Researcher: The target is the MxaD protein, with this sequence: MIDRRQFVRVTLAAAGLATAGLAAVPARAHGPTPQKIAETIRIAAPPDAVWKLVGDFGAIAVWHPGVSACRVSNGNMPGSERDIELEKGELRESLDEYDAKAMLIAWRLAKENVEIFPVSFYSASLQIRPAEGGSEVEWTARFYRGDTGNFPSETLDDQAAIAAMTNFYRTGLDGLKAAAEGKK

The starting minibinder is: SIEELLKEFLRAVKDPKYSDEELEKMLKEVEEKMERSGHSDEVLRMFNQAWMALYRRARRRRR

Here is the predicted structure of the unmutated complex.
Amino acid sequence: MIDRRQFVRVTLAAAGLATAGLAAVPARAHGPTPQKIAETIRIAAPPDAVWKLVGDFGAIAVWHPGVSACRVSNGNMPGSERDIELEKGELRESLDEYDAKAMLIAWRLAKENVEIFPVSFYSASLQIRPAEGGSEVEWTARFYRGDTGNFPSETLDDQAAIAAMTNFYRTGLDGLKAAAEGKK
Amino acid sequence: SIEELLKEFLRAVKDPKYSDEELEKMLKEVEEKMERSGHSDEVLRMFNQAWMALYRRARRRRR
Repeated sequence: MIDRRQFVRVTLAAAGLATAGLAAVPARAHGPTPQKIAETIRIAAPPDAVWKLVGDFGAIAVWHPGVSACRVSNGNMPGSERDIELEKGELRESLDEYDAKAMLIAWRLAKENVEIFPVSFYSASLQIRPAEGGSEVEWTARFYRGDTGNFPSETLDDQAAIAAMTNFYRTGLDGLKAAAEGKK
Repeated sequence: SIEELLKEFLRAVKDPKYSDEELEKMLKEVEEKMERSGHSDEVLRMFNQAWMALYRRARRRRR
């Protein structure tokens, strides 16, 4: 809510009110800003057909064109890890939640590799819902820039992270649509 | 500690007695504490997990 407008910088005022008048509160709001994305796509295929693709944690390379290979440690059990191979190297992700009834799968970045993918600590969720003519898929995440320090380089800043996540998610959803609809 | 608050949140988000509004308020209070102090990588990781857990809870309840 908006406790902040009375508040956004006003929290600075709330905690810092006893300290109002400090010359710049330089150490106060350090660290990275949390970022989020939500990307959606409509797919002309039944939800079960789409779930056969995304509901297999170890099979992301089957539908995501940006992933050339995937190894998985424990199938669809929470705590299972997958190594996904991207163009410049690999990332490791850990499965947090698998709910076949809700057609929902959620995971997190287990080991960042900011040199190849300039994003830290993402937690992601993908869900399928029925929609007119087929399915709607939503892929969401919260994340931080690759350099979580206060003065990131341009290759590891917020915009680099947003661009990398957006491109990865859109590329994947377009590939999922093609695979689920039987198109190439 | 902030880590302890996040662990408490991760238990609370699974408890149906809490409303989504109460849980969101809990996370915003954690966020304010994070803004006032330095962050470990573990706190940043847990914070994203906490928000995404609340997100998934809301998505399931709107079926």

All structures and binding effects here are computed predictions, not measurements.

Does the first round, D41I with Q49Y, make a better or a worse binder?

Modeller: Neither; predicted binding stays comparable. Both sit on the binder's third helix. D41 rests against the target's F121, whereas isoleucine meets its T148. Tyrosine keeps Q49's contact with target R108 and adds D96. Elsewhere, binder R45 gains a salt bridge to target E112, while binder N48 loses a hydrogen bond to the backbone of target F121. These exchanges may cancel out. The starting design remains the incumbent.

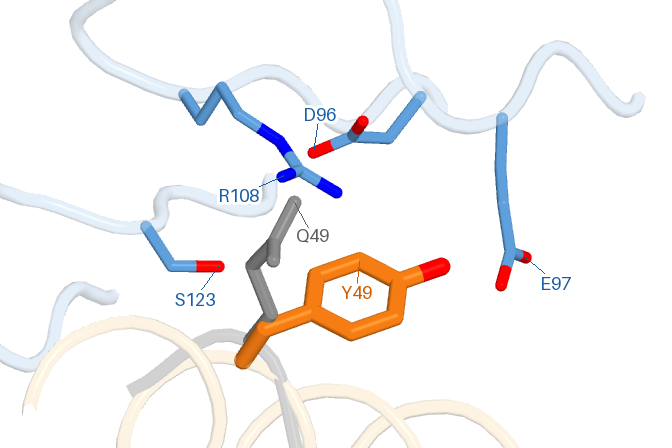
Q49Y with target D96, E97, R108 and S123, showing the old side chain in gray, the new one in orange and target residues in blue. Only one of the repeated predictions is pictured each time, with dashes for its possible hydrogen bonds; some don't hold up in repeat predictions, and the text doesn't count them.

Researcher: E35L with R36V: gain, loss or wash?

Modeller: A large predicted loss, with no reliable placement on the target. Both lie in the binder's second helix, where E35 only grazes target H30 and R36 has no lasting contact. Swapping two charged residues for hydrophobic ones might unsettle that helix, but the contacts offer no explanation.

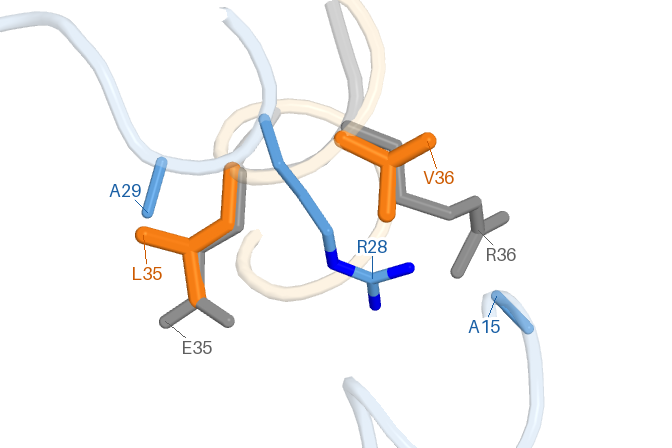
E35L and R36V laid onto the incumbent's pose, with target A15, R28 and A29.

Researcher: Is the version with R36K and N48V better than the incumbent?

Modeller: No, it is predicted to be far poorer, and its position is uncertain. Binder N48 lies against the target's R142 and Y144 and hydrogen-bonds to its F121 backbone, a bond valine's side chain cannot make. R36K keeps the charge at a position outside the interface. With both changed together, neither can be blamed alone.

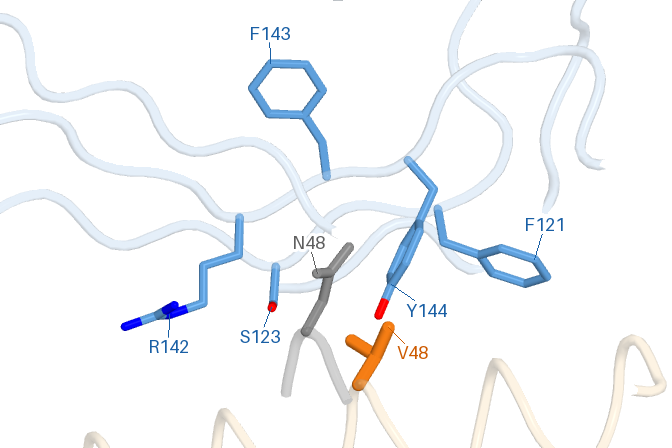
N48V with target F121, S123, R142, F143 and Y144.

Researcher: Would S37R with L44M be preferred for engaging the target?

Modeller: No, the two designs come out about level in the predictions. Binder position 37, in a loop, makes no consistent contact as serine or arginine. Methionine at 44, on the third helix, touches the same target residues as leucine: P32, F121, Y144 and T148. That largely nonpolar patch seems to accept either hydrophobic side chain. The incumbent stays.

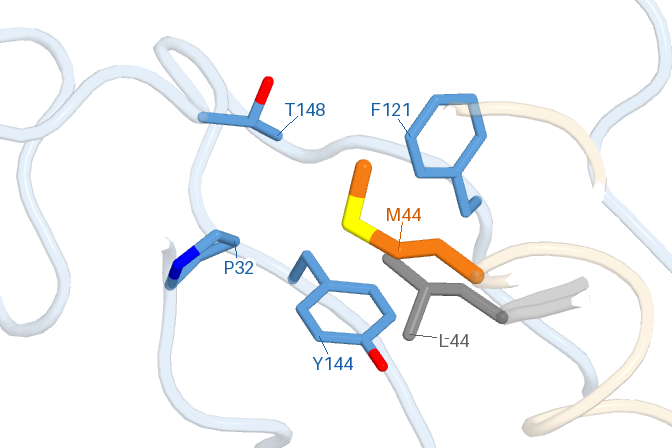
L44M with target P32, F121, Y144 and T148.

Researcher: True or false: M52S boosts affinity.

Modeller: False; predicted affinity falls sharply. Binder M52 spreads across two target strands, covering S123, A124 and S125 on one and T140, A141 and R142 on the other. Serine is short and polar and would probably leave that surface uncovered. The variant has no dependable pose.

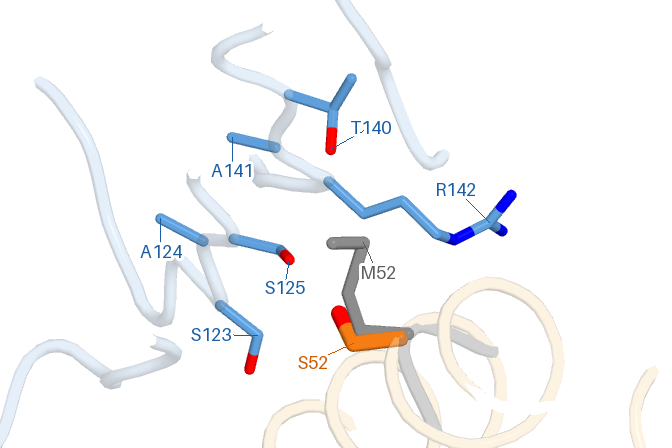
M52S laid onto the incumbent's pose, with target S123 to S125 and T140 to R142.

Researcher: Does R56K tend to improve or spoil binding?

Modeller: It is predicted to spoil it badly, leaving the docking unresolved. Binder R56 forms a salt bridge with target E97 and lies along L104, A106 and S125. Lysine keeps the positive charge, so charge alone appears insufficient. Arginine's longer reach and flat guanidinium group probably let it pack and pair at once.

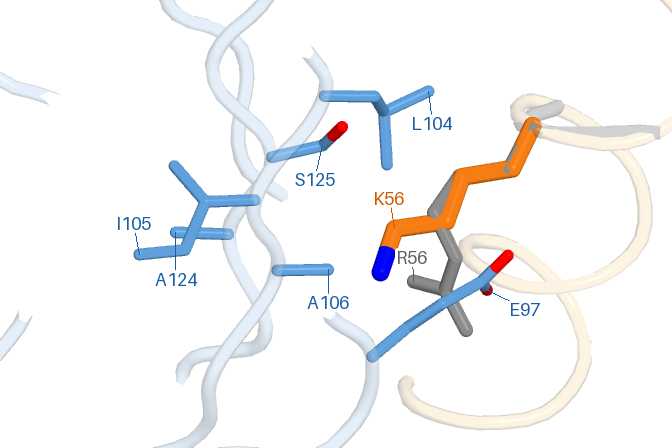
R56K laid onto the incumbent's pose, with target E97, L104, A106 and S125.

Researcher: Do N48Y and M52I make the binder better or worse?

Modeller: Much worse by prediction, with no clear binding arrangement. Tyrosine may be too bulky for the space binder N48 occupies beside target F121, R142 and Y144. Isoleucine is hydrophobic but shorter than methionine, and may not span the two strands. Either or both could be responsible.

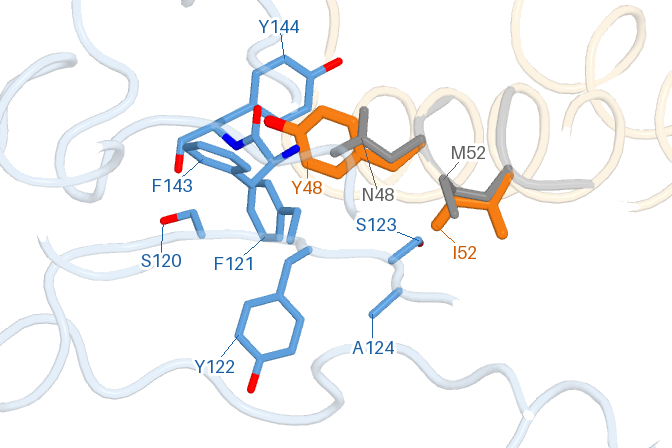
N48Y and M52I laid onto the incumbent's pose, with target S120 to A124, F143 and Y144.

Researcher: Is R63Q a gain, a loss or a wash?

Modeller: A predicted wash. The binder's terminal arginine just brushes target R129. Glutamine settles against it without bringing a like charge, while binder H39 loses its hydrogen bond to the backbone of target H30. This end of the binder seems tolerant, and the incumbent is unchanged.

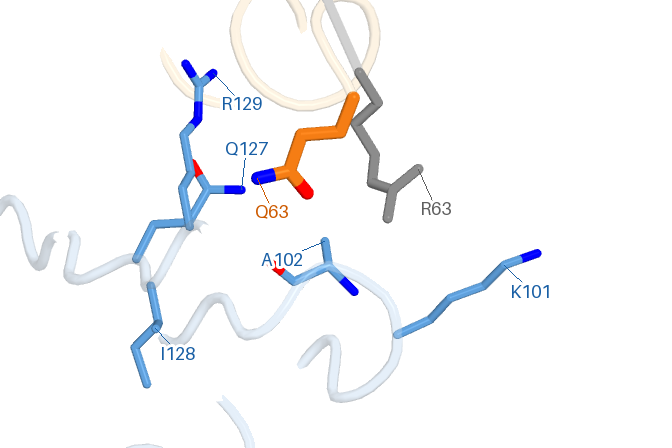
R63Q with target K101, A102, Q127, I128 and R129.

Researcher: Does E35W with F47W beat the incumbent?

Modeller: No, it is expected to bind far more poorly, and no trustworthy pose emerges. Binder E35 hardly touches target H30, and F47, on the third helix, only skims target R142 and Y144. Two large rings might crowd the binder's helices or the interface edge, though such light contacts cannot settle that.

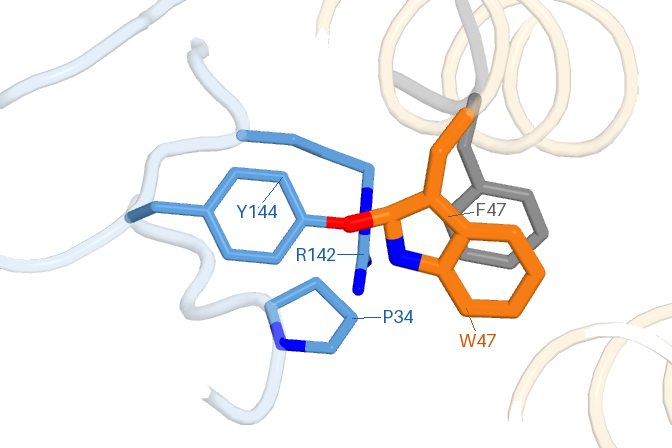
F47W with target P34, R142 and Y144.

Researcher: Would F47L with N48Y be preferred?

Modeller: No, the incumbent is predicted to bind better, and the variant's placement is unclear. Leucine trims a binder side chain that scarcely reaches the target, while tyrosine enlarges one pressed against it. Both designs with Y48 lose, which fits crowding there, but each carries a second mutation.

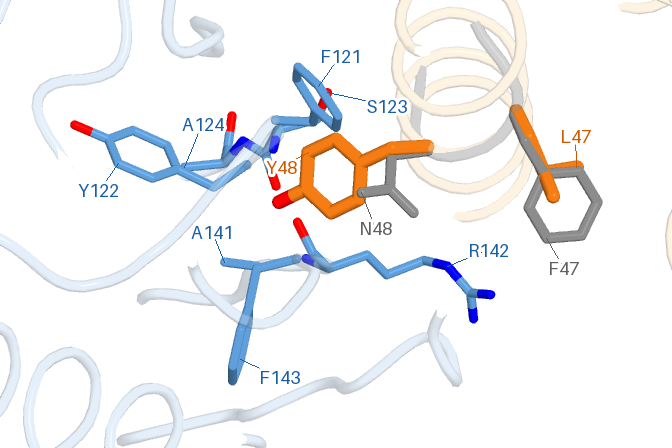
N48Y and F47L laid onto the incumbent's pose, with target F121 to A124 and A141 to F143.

Researcher: True or false: K28M raises affinity.

Modeller: False; computed affinity goes down, and the pose becomes uncertain. Binder K28, in the second helix, has no stable contact with the target, so the interface does not explain why removing its charge hurts.

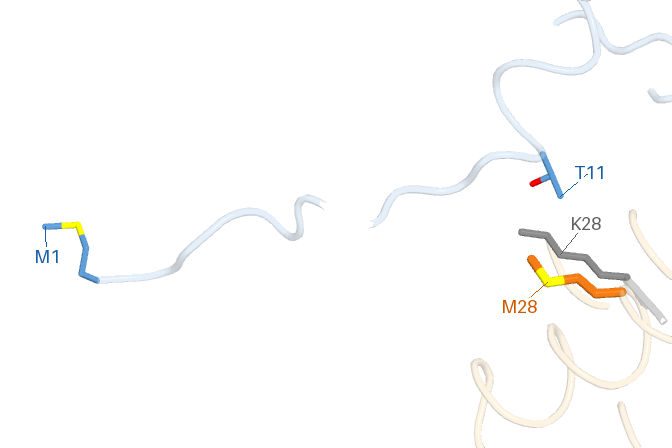
K28M with target M1 and T11.

Researcher: Do R36Q and R60H improve or spoil binding?

Modeller: They spoil it in the predictions, with no convincing pose. Binder R60 forms salt bridges with target E97 and D99, which a shorter, mostly neutral histidine is unlikely to keep. Yet all three designs that replace binder R36 lose, so R36Q may contribute too.

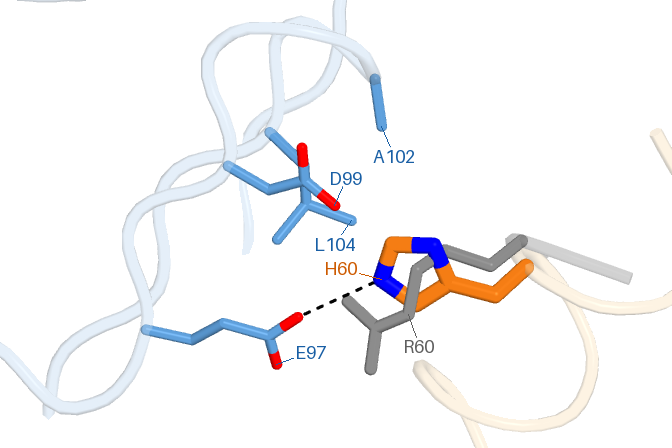
R60H with target E97, D99, A102 and L104.

Researcher: Is the binder better or worse with F47Y and R59H?

Modeller: Predicted to be far worse, without a settled position. Binder R59 makes a salt bridge to target E138, a hydrogen bond to Q127 and a backbone hydrogen bond with R129, despite their like charges. Histidine probably lacks the reach and charge for that network. The hydroxyl added at binder position 47 could also matter.

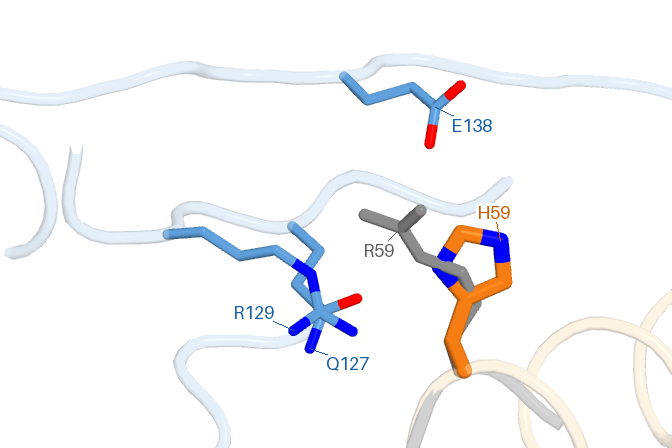
R59H laid onto the incumbent's pose, with target Q127, R129 and E138.

Researcher: S37Y: gain, loss or wash?

Modeller: A predicted loss, with the docking in doubt. Binder S37 makes no regular target contact, so no lost interaction accounts for it. Arginine is tolerated in this loop, so size alone is an unlikely cause.

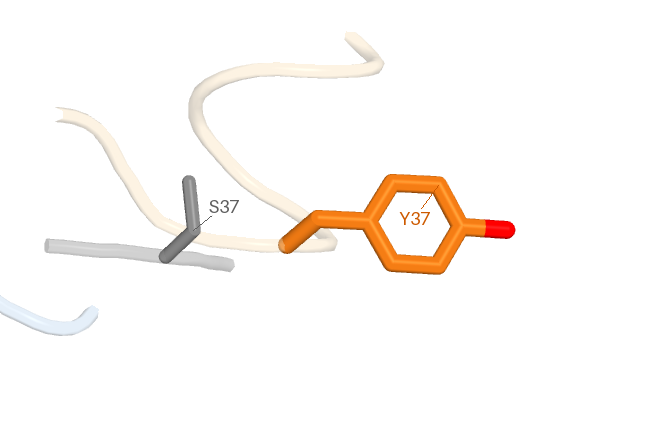
S37Y, with no target residue close enough to be drawn.

Researcher: Is the version with E35R and W51P better than the incumbent?

Modeller: No, its predicted binding is far poorer, and it cannot be placed reliably. Binder W51 lies against target R142. Proline removes that ring and would probably kink the third helix, right beside M52. E35R also reverses a binder charge near target H30, so the effects cannot be separated.

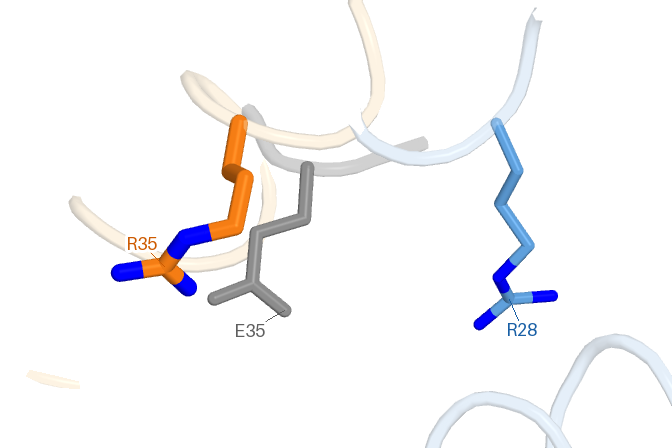
E35R laid onto the incumbent's pose, with target R28.

Researcher: Would S37G with F47L be preferred?

Modeller: Yes, it is predicted to bind better and becomes the incumbent. Glycine at 37 stays clear of the target, and leucine gives up F47's faint contact with target R142 and Y144. The gains appear elsewhere, in salt bridges from binder E31 to target R142 and binder R45 to target E112. Meanwhile binder L44 leaves target T148, and N48 loses its bond to the target's F121 backbone.

A more flexible loop or a smaller side chain may let the binder seat differently, but neither mutation is isolated. The earlier loss with F47L may owe more to its partner, N48Y.

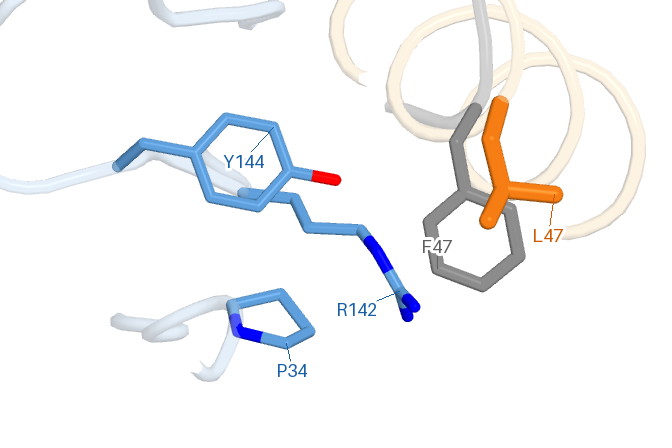
F47L with target P34, R142 and Y144.

Researcher: True or false: N48V boosts the new incumbent's affinity.

Modeller: True; predicted affinity rises greatly, and this becomes the incumbent. Binder N48 now hydrogen-bonds to target R142 and its backbone. Valine gives up those bonds but keeps the packing against F121, R142 and Y144. A compact nonpolar group plausibly suits those two rings and the arginine's hydrocarbon stem better than an amide does.

The pose also shifts. Binder Y55 and R59 gain hydrogen bonds to target T140 and Q127 respectively, while binder E31 loses its salt bridge and Q49 its packing on target R108. The same valine is part of a large loss alongside R36K, so either that partner is costly or valine needs the G37 and L47 background.

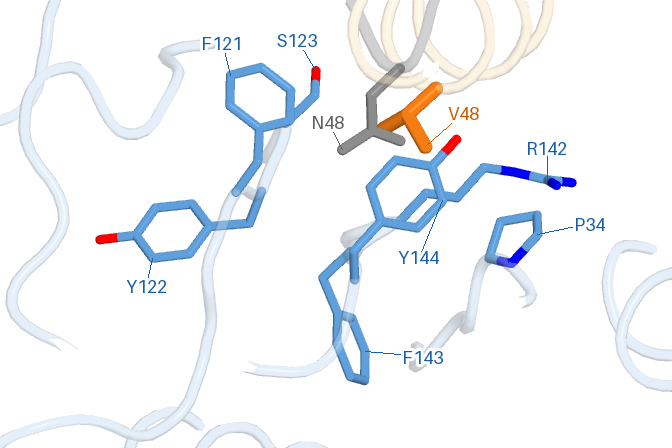
N48V with target P34, F121, Y122, S123, R142, F143 and Y144.

Researcher: Which design is best overall?

Modeller: The one carrying S37G, F47L and N48V, predicted to bind far better than the start, with a confidently modelled interface: SIEELLKEFLRAVKDPKYSDEELEKMLKEVEEKMERGGHSDEVLRMLVQAWMALYRRARRRRR

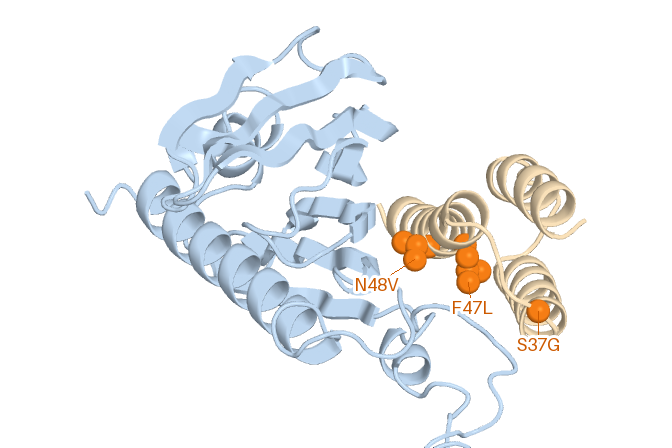
The final complex, with the target pale blue, the binder pale orange and side chains that differ from the start as orange spheres.

Researcher: What does this target want from a binder?

Modeller: The predictions favor one helix laid across the target's strands, hydrophobic along one stretch and positively charged toward its end. Binder position 44 takes leucine or methionine against target P32 and Y144. Position 48 favors compact valine beside target F121, R142 and Y144, at least with G37 and L47. Position 52 favors methionine spanning the strands, flanked by W51 on target R142 and Y55 hydrogen-bonding to target E138 and T140.

Binder arginines supply the salt bridges: R45 to target E112, R56 to E97, R59 to E138, and R60 to E97 and D99.

The clearest things to avoid are serine at binder position 52 and lysine at 56. Tyrosine at 48, proline at 51, histidine at 59 or 60, larger rings at 47 and replacements at 35 or 36 also look unfavorable, though only as parts of pairs. Even away from the interface, K28M and S37Y weaken predicted binding, so a position without contacts is not necessarily free to change.